# A nanobody against the strand edge of an ASCH domain

The nanobody covers a patch of an ASCH domain-containing protein from Campylobacterota made up of an exposed strand, a neighboring loop and an arginine projecting from a helix. All structures and effects on binding described here are computed, and none has been measured.

Target sequence: MLYKVKAKFHEDLLKEFFKKLTDGTIENQKPDGLEMINSMKKAKIVEANSVAWYEQCFCETPLNHERTTVYDRYFTEFETTLVDEAKDDIIGDSFWEYMEVL

Starting nanobody (VHH) sequence: EVQLVESGGGLVQPGGSLTLSCAASGFTFSLYDMAWYRQAPGKKRELVAGIESKGSKHYMDSVKGRFTISRDNAKNSVYLQMNSLRAEDTAVYYCATNLIKGGGPFYEEKVNLWGQGTLVTVSS

Structure prediction before any mutation:
């Protein structure tokens, strides 16, 4: 299942999140660690404190494993839309680059 | 008795709006995820939108930006605000949940409690 995702991020936790994204913690998580890394590298800030991205998940509840193990600490107010394909249509500044300079 | 009762369906012009309501009874509503499904004549029933007990929301692509799901745990109710309605939104709309622990109602085969449905007709 492919989802277009929007969520609000916790600004004060982004340094911690980026450390986990880059130090192997998330990358080595199975089965979804690499998909999460790729998703965060493509994520865009679309509103104040909000990001959007596309993510593939096979969970019965959308992104349940990713959320319970990683995302729920760093994000709130998840909205997902079930889509057929990822599009290059999310407009905003890079979330990854924003986190890199914190 | 454990039940879901939908209301708010009707006839509406294209571009119009409706609010569907679903009243739940006989279970602890705040603990369960809720969903709206719809079925048009001759078509399979499909998930329209879902809302988790903790507030996360899920939509099918064709309704995102037009429909908003919400819940009010004090009133044991889930709502579907439908804006910018189109002829293809014509369907019977069903409120749904899964009362089994660890499951959600976001796949039809996981649903074990359905409402009776409310008809929405979008016609010029």
């Amino acid at each position: 299942m492919l989802y277009k995702v929007k969520a609000k991020f916790h600004e004060d936790l982004l340094k911690e999140f980026f450390k986990k994204l880059t130090d192997g913690t998330i990358e080595n998580q199975k089965p979804d660690g690499l998909e999460m890394i790729n998703s965060m590298k493509k994520a865009k800030i679309v509103e104040a404190n909000s990001v959007a991205w596309y993510e593939q998940c096979f969970c019965e509840t959308p992104l349940n494993h990713e959320r319970t193990t990683v995302y729920d600490r760093y994000f709130t107010e998840f909205e997902t839309t079930l889509v057929d394909e990822a599009k290059d249509d999310i407009i905003g500044d890079s979330f990854w680059e924003y986190m890199e300079v914190l | 008795e454990v039940q879901l009762v939908e209301s708010g369906g009707g006839l509406v012009q294209p571009g119009g709006s409706l609010t569907l309501s679903c009243a739940a009874s006989g279970f602890t509503f705040s603990l369960y995820d809720m969903a709206w499904y719809r079925q048009a004549p001759g078509k399979k029933r499909e998930l329209v939108a879902g809302i988790e007990s903790k507030g996360s929301k899920h939509y099918m692509d064709s309704v995102k930006g037009r429909f908003t799901i919400s819940r009010d745990n004090a009133k044991n109710s889930v709502y579907l605000q439908m804006n910018s309605l189109r002829a293809e939104d014509t369907a019977v709309y069903y409120c749904a949940t899964n009362l089994i622990k660890g499951g959600g109602p976001f796949y039809e085969e996981k649903v074990n409690l359905w409402g009776q449905g409310t008809l929405v007709t979008v016609s010029s």

Residues are numbered sequentially along each chain, without an antibody numbering scheme. In the starting model, the binder's CDR2 pairs backbone to backbone with the target stretch from Phe78 to Leu82 and reaches the target's helix at Arg67. Its CDR3 lies against target loop residues Cys59, Glu60 and Thr61. Each variant is compared with the parent sequence, meaning the best design up to that point.

## CDR2 between the target's strand and helix

What happens when H58I puts a branched, nonpolar side chain in CDR2? The variant is predicted to bind much more weakly, and the parent sequence stays. Binder His58 rests against target Pro62 and hydrogen-bonds to target Thr80. Isoleucine has neither a flat ring nor a polar group, which may explain the loss, though the variant cannot be placed reliably on the target.

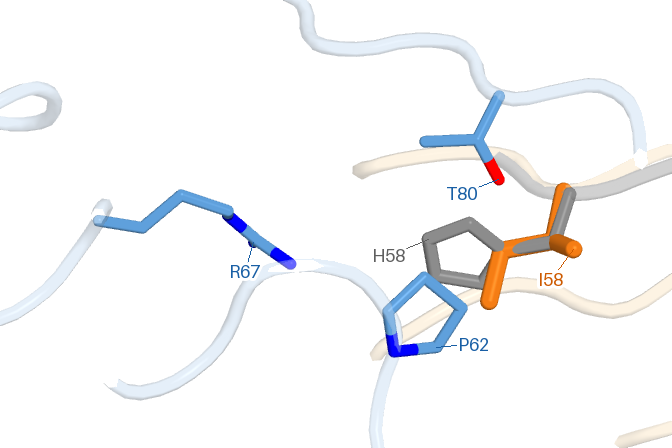
H58I is laid onto the parent's pose near target Pro62, Arg67 and Thr80, with the old side chain gray, the new one orange and target residues blue. Throughout, dashed lines are the polar contacts of just the one model drawn; the text counts only contacts that most of the models share.

How do two polar CDR2 edits, S56D and H58Q, fare together? Predicted affinity is far lower, and neither is kept. In the parent, binder Ser56 hydrogen-bonds to target Arg67 and touches target Phe78. Glutamine at 58 can form hydrogen bonds but lacks the ring that meets target Pro62. The variant has no dependable bound model, and the two edits' effects cannot be separated.

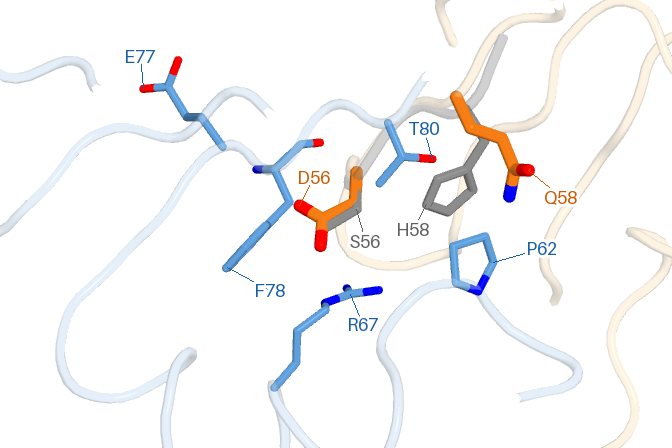
S56D and H58Q are laid onto the parent's pose beside target Pro62, Arg67, Glu77, Phe78 and Thr80.

What does removing a CDR2 hydroxyl with S56A do? It is expected to help, and this variant becomes the parent sequence. Binder Ala56 gives up the hydrogen bond to target Arg67 while staying against target Phe78. Perhaps that bond did not repay the cost of taking the hydroxyl out of water, so a small nonpolar group suits the spot better.

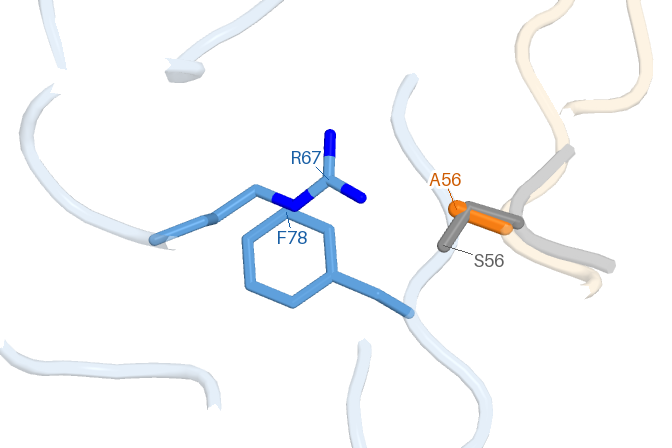
S56A is shown with target Arg67 and Phe78.

## CDR3 along the target's loop

How does Y107R, which trades a CDR3 aromatic ring for a positive charge, compare? The variant is predicted to bind more tightly, and the edit is carried forward. Binder Tyr107 lies against target Glu60 and hydrogen-bonds to the backbone of target Cys59. Arg107 retains both contacts and adds a bond to the backbone of target Phe58, while binder Phe106 gains contact with target Pro62. Arginine's charge and multiple hydrogen-bond donors plausibly suit an acidic loop with exposed carbonyls.

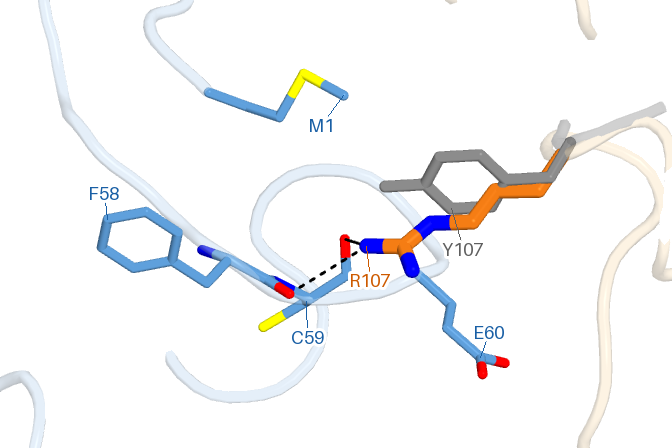
Y107R is shown with target Met1, Phe58, Cys59 and Glu60.

## Around target Arg67

What follows when E52D shortens an acidic CDR2 side chain by one carbon? The edit is computed to be strongly unfavorable and is dropped. Binder Glu52 forms a salt bridge with target Arg67 and leans on target Thr61, whereas Asp52 keeps only the bridge. Binder His58 picks up contacts with target Tyr3, Leu82 and the Thr80 backbone, but binder Arg107 loses its bond to target Phe58. This suggests that the shorter acid reaches its partner only by shifting the interface.

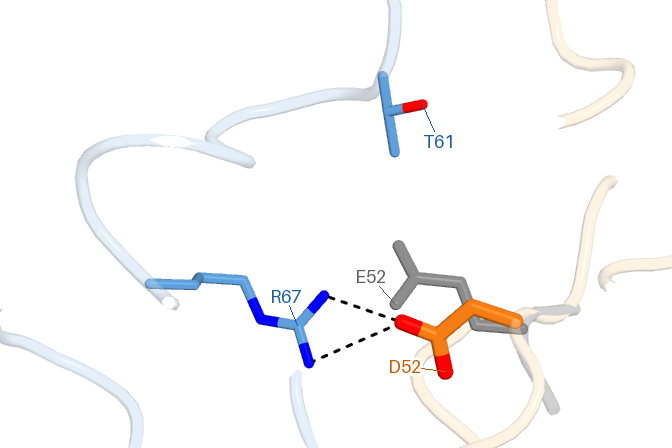
E52D is shown with target Thr61 and Arg67.

What about a large ring in CDR2, through A56Y? Predicted affinity is lower, so alanine stays. Binder Ala56 only grazes target Arg67 and Phe78 in the current parent. Tyr56 presses against both and against target Glu77, and binder Tyr59 gains contact with target Glu79. These added contacts do not explain the decline, although crowding near the arginine is possible.

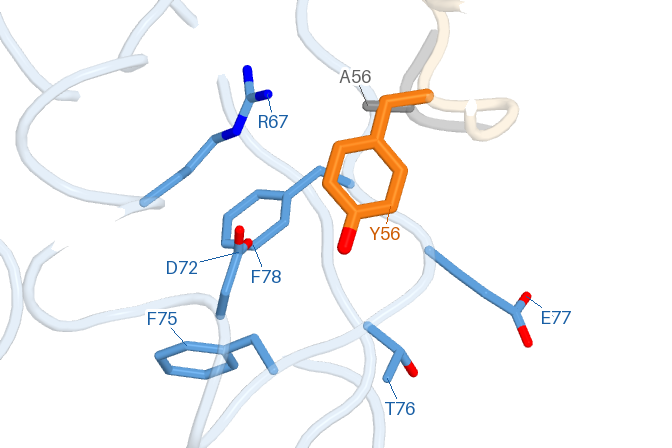
A56Y is shown with target Arg67, Asp72, Phe75, Thr76, Glu77 and Phe78.

What if E52K and K57E exchange two CDR2 charges? The pair is expected to hurt greatly and is set aside. No trustworthy bound arrangement emerges, but the parent suggests two problems. Binder Lys52 would face the positive target Arg67 in place of a salt bridge. Binder position 57, whose backbone bonds to target Phe78 and Thr80, would hold an acid near target Glu79. Either repulsion could contribute.

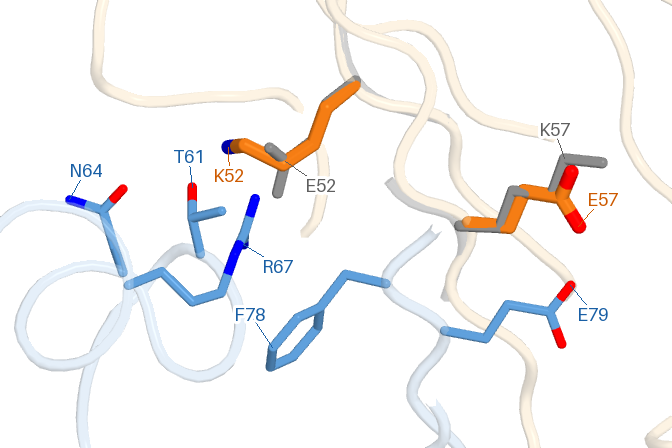
E52K and K57E are laid onto the parent's pose near target Thr61, Asn64, Arg67, Phe78 and Glu79.

How does E52D fare alongside R107Y, which restores the starting CDR3 tyrosine? This variant is predicted to bind far more weakly, leaving the parent unchanged. Its placement on the target is too uncertain to assign contacts. The edits alter both the binder's partner for target Arg67 and its hold on the backbone of target Phe58 and Cys59. The result agrees with the single edits, which favor Glu52 and Arg107 in the binder.

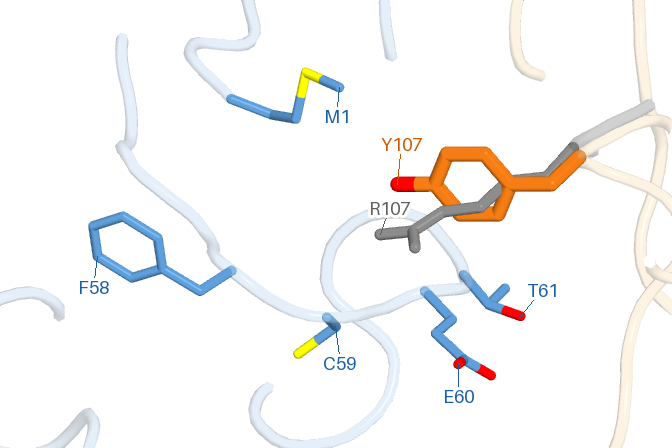
R107Y is shown with target Met1, Phe58, Cys59, Glu60 and Thr61.

## The paired strands and nearby salt bridges

What comes of combining K57R in CDR2 with E108V in CDR3? Predicted affinity is higher, and both edits enter the parent sequence. Binder Arg57 preserves lysine's backbone bonds to target Phe78 and Thr80, and its side chain now lies along target Glu79 and forms a salt bridge with it. Binder position 108 has no lasting target contact as either glutamate or valine. The new bridge is a plausible cause, but removing a negative charge could also matter, and neither edit is tested alone.

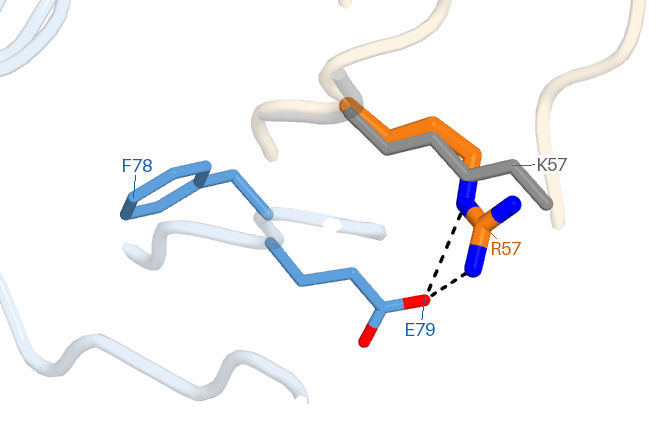
K57R is shown with target Phe78 and Glu79.

How does CDR2 respond to Y59V? The edit is computed to be highly unfavorable, and tyrosine remains. Binder Tyr59 rests on target Glu79 and makes backbone bonds to target Thr80 and Leu82. Val59 keeps the Thr80 bond and touches target Thr81, but loses the Glu79 contact and the Leu82 bond. Valine generally suits strands, yet here the larger ring may help hold the pairing in place.

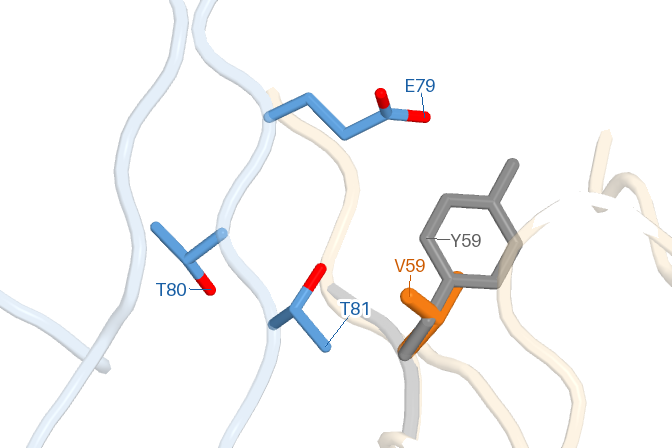
Y59V is shown with target Glu79, Thr80 and Thr81.

What does E52D do in this updated parent? The variant is again predicted to bind much more weakly, so glutamate is retained. Binder Asp52 still bridges to target Arg67 but no longer meets target Thr61, and binder Arg57 loses its close fit against target Glu79. The same outcome in two backgrounds suggests that charge alone is insufficient and that glutamate's reach matters.

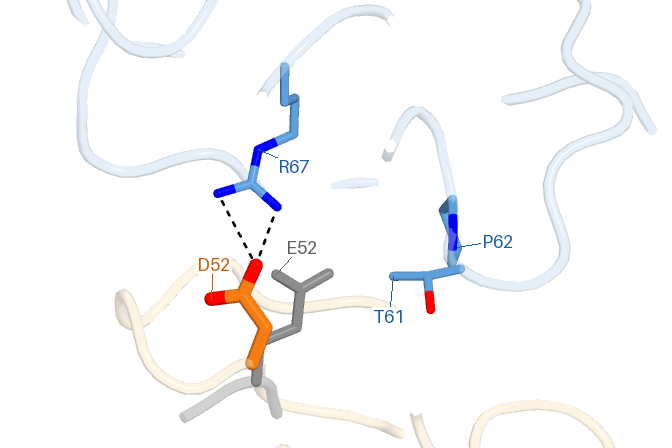
E52D is shown with target Thr61, Pro62 and Arg67.

What is the effect of exchanging one CDR3 base for another with K110R? Predicted affinity is essentially unchanged, and the parent keeps lysine. Both Lys110 and Arg110 of the binder lie against target Glu60 and form a salt bridge with it, so either long, positive side chain appears adequate.

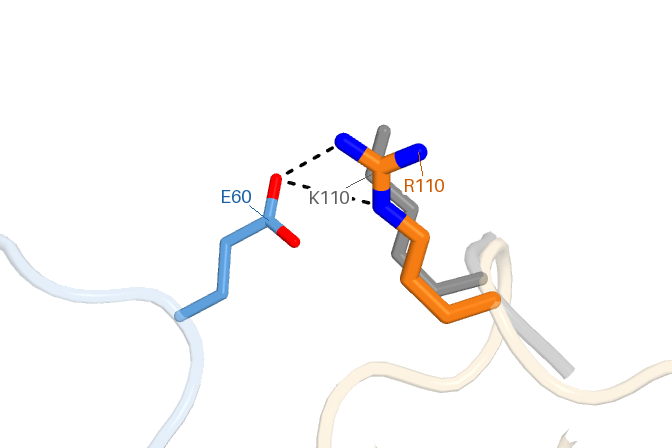
K110R is shown with target Glu60.

What happens when H58W enlarges a ring in CDR2? It is expected to hurt severely and is not adopted. Tryptophan may be too bulky for the space where binder His58 meets target Pro62 and Thr80, and its hydrogen-bond donor sits differently. This remains an inference, since the variant yields no reliable complex.

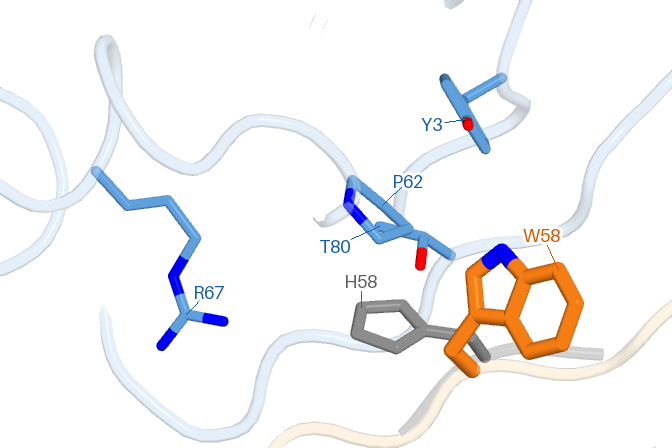
H58W is shown with target Tyr3, Pro62, Arg67 and Thr80.

How does A56Y fare now that the binder carries Arg57 and Val108? Predicted affinity is much lower, and alanine stays. Binder Tyr56 again replaces light contact with target Arg67 and Phe78 with fuller contact that includes target Glu77. The contacts give no clear cause, but both backgrounds show that covering more surface need not improve a design.

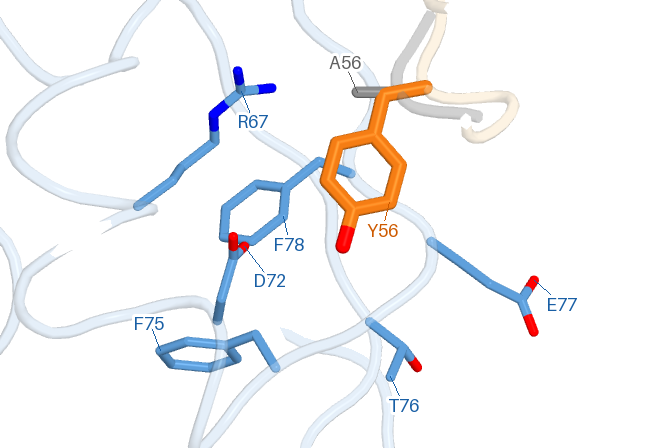
A56Y is shown among target Arg67, Asp72, Phe75, Thr76, Glu77 and Phe78.

What if Y59H places a smaller ring in CDR2? The variant is predicted to bind more weakly and is passed over. Binder His59 maintains the backbone bonds to target Thr80 and Leu82, but neither it nor binder Arg57 now fits closely against target Glu79. The intact backbone pairing may be why the setback is milder than with valine.

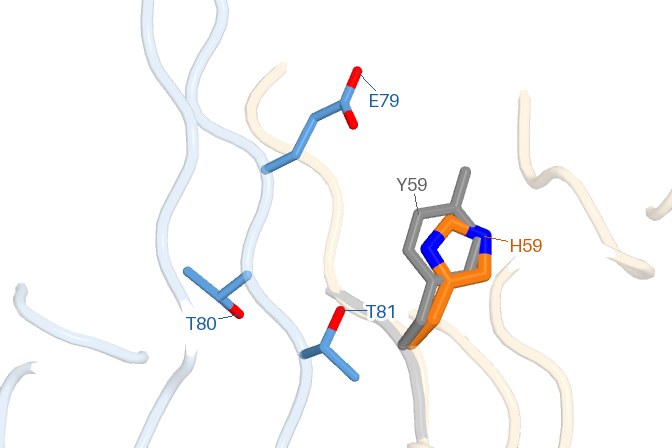
Y59H is shown with target Glu79, Thr80 and Thr81.

## Around target Glu60, Thr61 and Pro62

How do H58S in CDR2 and G103R in CDR3 perform together? The combination is computed to be very unfavorable, and neither edit is kept. Binder Ser58 touches target Thr80 but lacks histidine's hydrogen bond to it and its contact with target Pro62. Binder Gly103 just brushes target Glu60, and Arg103 finds no stable partner. The losses at 58 fit the other variants there, though replacing glycine could contribute too.

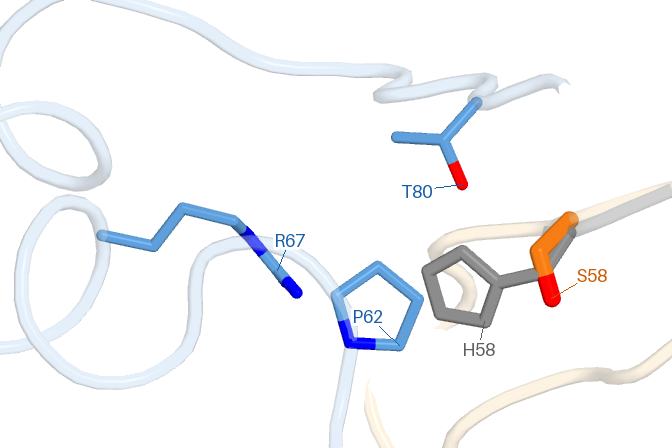
H58S is shown with target Pro62, Arg67 and Thr80.

What does adding an acid to CDR3 with G104E do? Predicted affinity is far lower, so glycine remains. Binder Gly104 makes only glancing contact with target Thr61. Glu104 brings a negative charge close to target Glu60, and binder Lys110 no longer nestles against that residue. Repulsion probably plays a part, and the loop may also depend on glycine's size or flexibility.

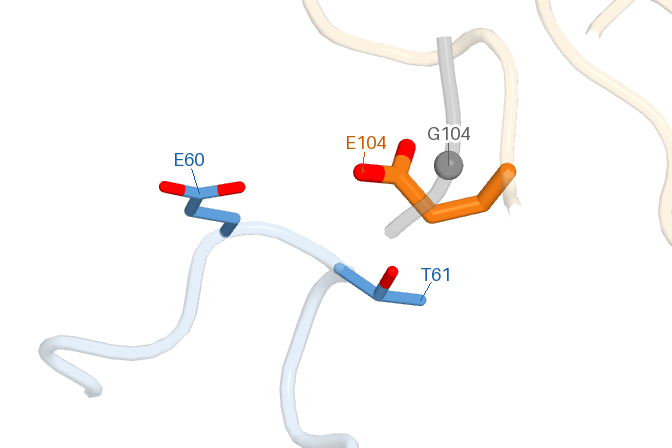
G104E is shown with target Glu60 and Thr61.

And G104Q, with a similar shape but no charge? It too is expected to hurt greatly, and the parent stands. Binder Gln104 contacts target Thr61 and hydrogen-bonds to it, gains that do not account for the result. Repulsion cannot explain both replacements, so a likelier shared cause is that CDR3 needs glycine's compactness or backbone freedom here.

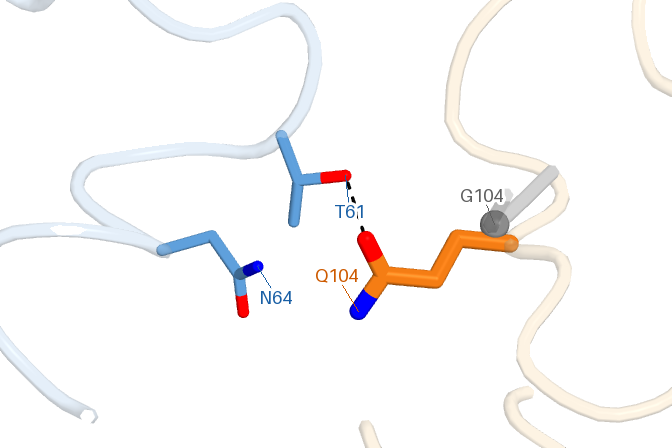
G104Q is shown with target Thr61 and Asn64.

## The whole interface

The best design carries S56A, K57R, Y107R and E108V. It is predicted to bind much more tightly than the start, and its interface is modelled with moderate confidence.

Final nanobody sequence: EVQLVESGGGLVQPGGSLTLSCAASGFTFSLYDMAWYRQAPGKKRELVAGIESKGARHYMDSVKGRFTISRDNAKNSVYLQMNSLRAEDTAVYYCATNLIKGGGPFRVEKVNLWGQGTLVTVSS

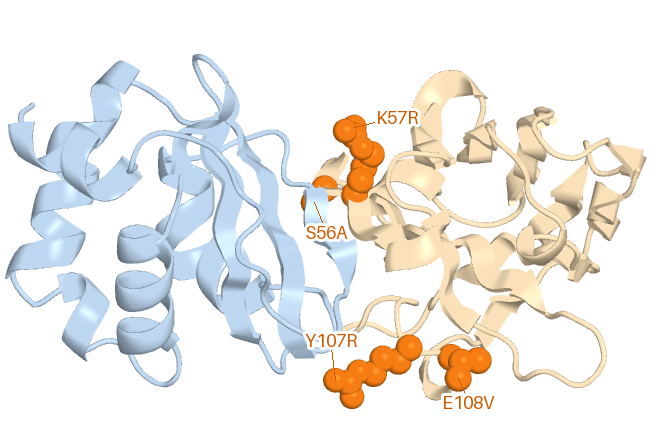
The final complex is shown with the target pale blue, the binder pale orange and the side chains that differ from the start as orange spheres.

The predictions favor a binder whose positions 57 and 59 pair with the backbone of target Phe78, Thr80 and Leu82. Tyrosine is preferred at 59. Arginine at 57 bridges to target Glu79, although its predicted benefit is seen only together with Val108. Binder Glu52 supplies the charge and length to meet target Arg67 and Thr61, and binder His58 offers a compact, polar ring to target Pro62 and Thr80. In the binder's framework, Asp61 and Lys64 touch target Thr81 and Lys64 bridges to target Glu79, but neither is varied.

In CDR3, the predictions favor positive side chains beside target Glu60: arginine at 107, and lysine or arginine at 110. Binder Arg107 still rests on Glu60 in the final model, but its earlier backbone bonds are absent, so their role is uncertain. Binder Phe106, also unvaried, lies on target Thr61.

The predictions also favor keeping binder positions 56 and 104 small, with alanine and glycine respectively. They argue against adding bulk at either site, shortening Glu52, replacing His58 or shrinking Tyr59.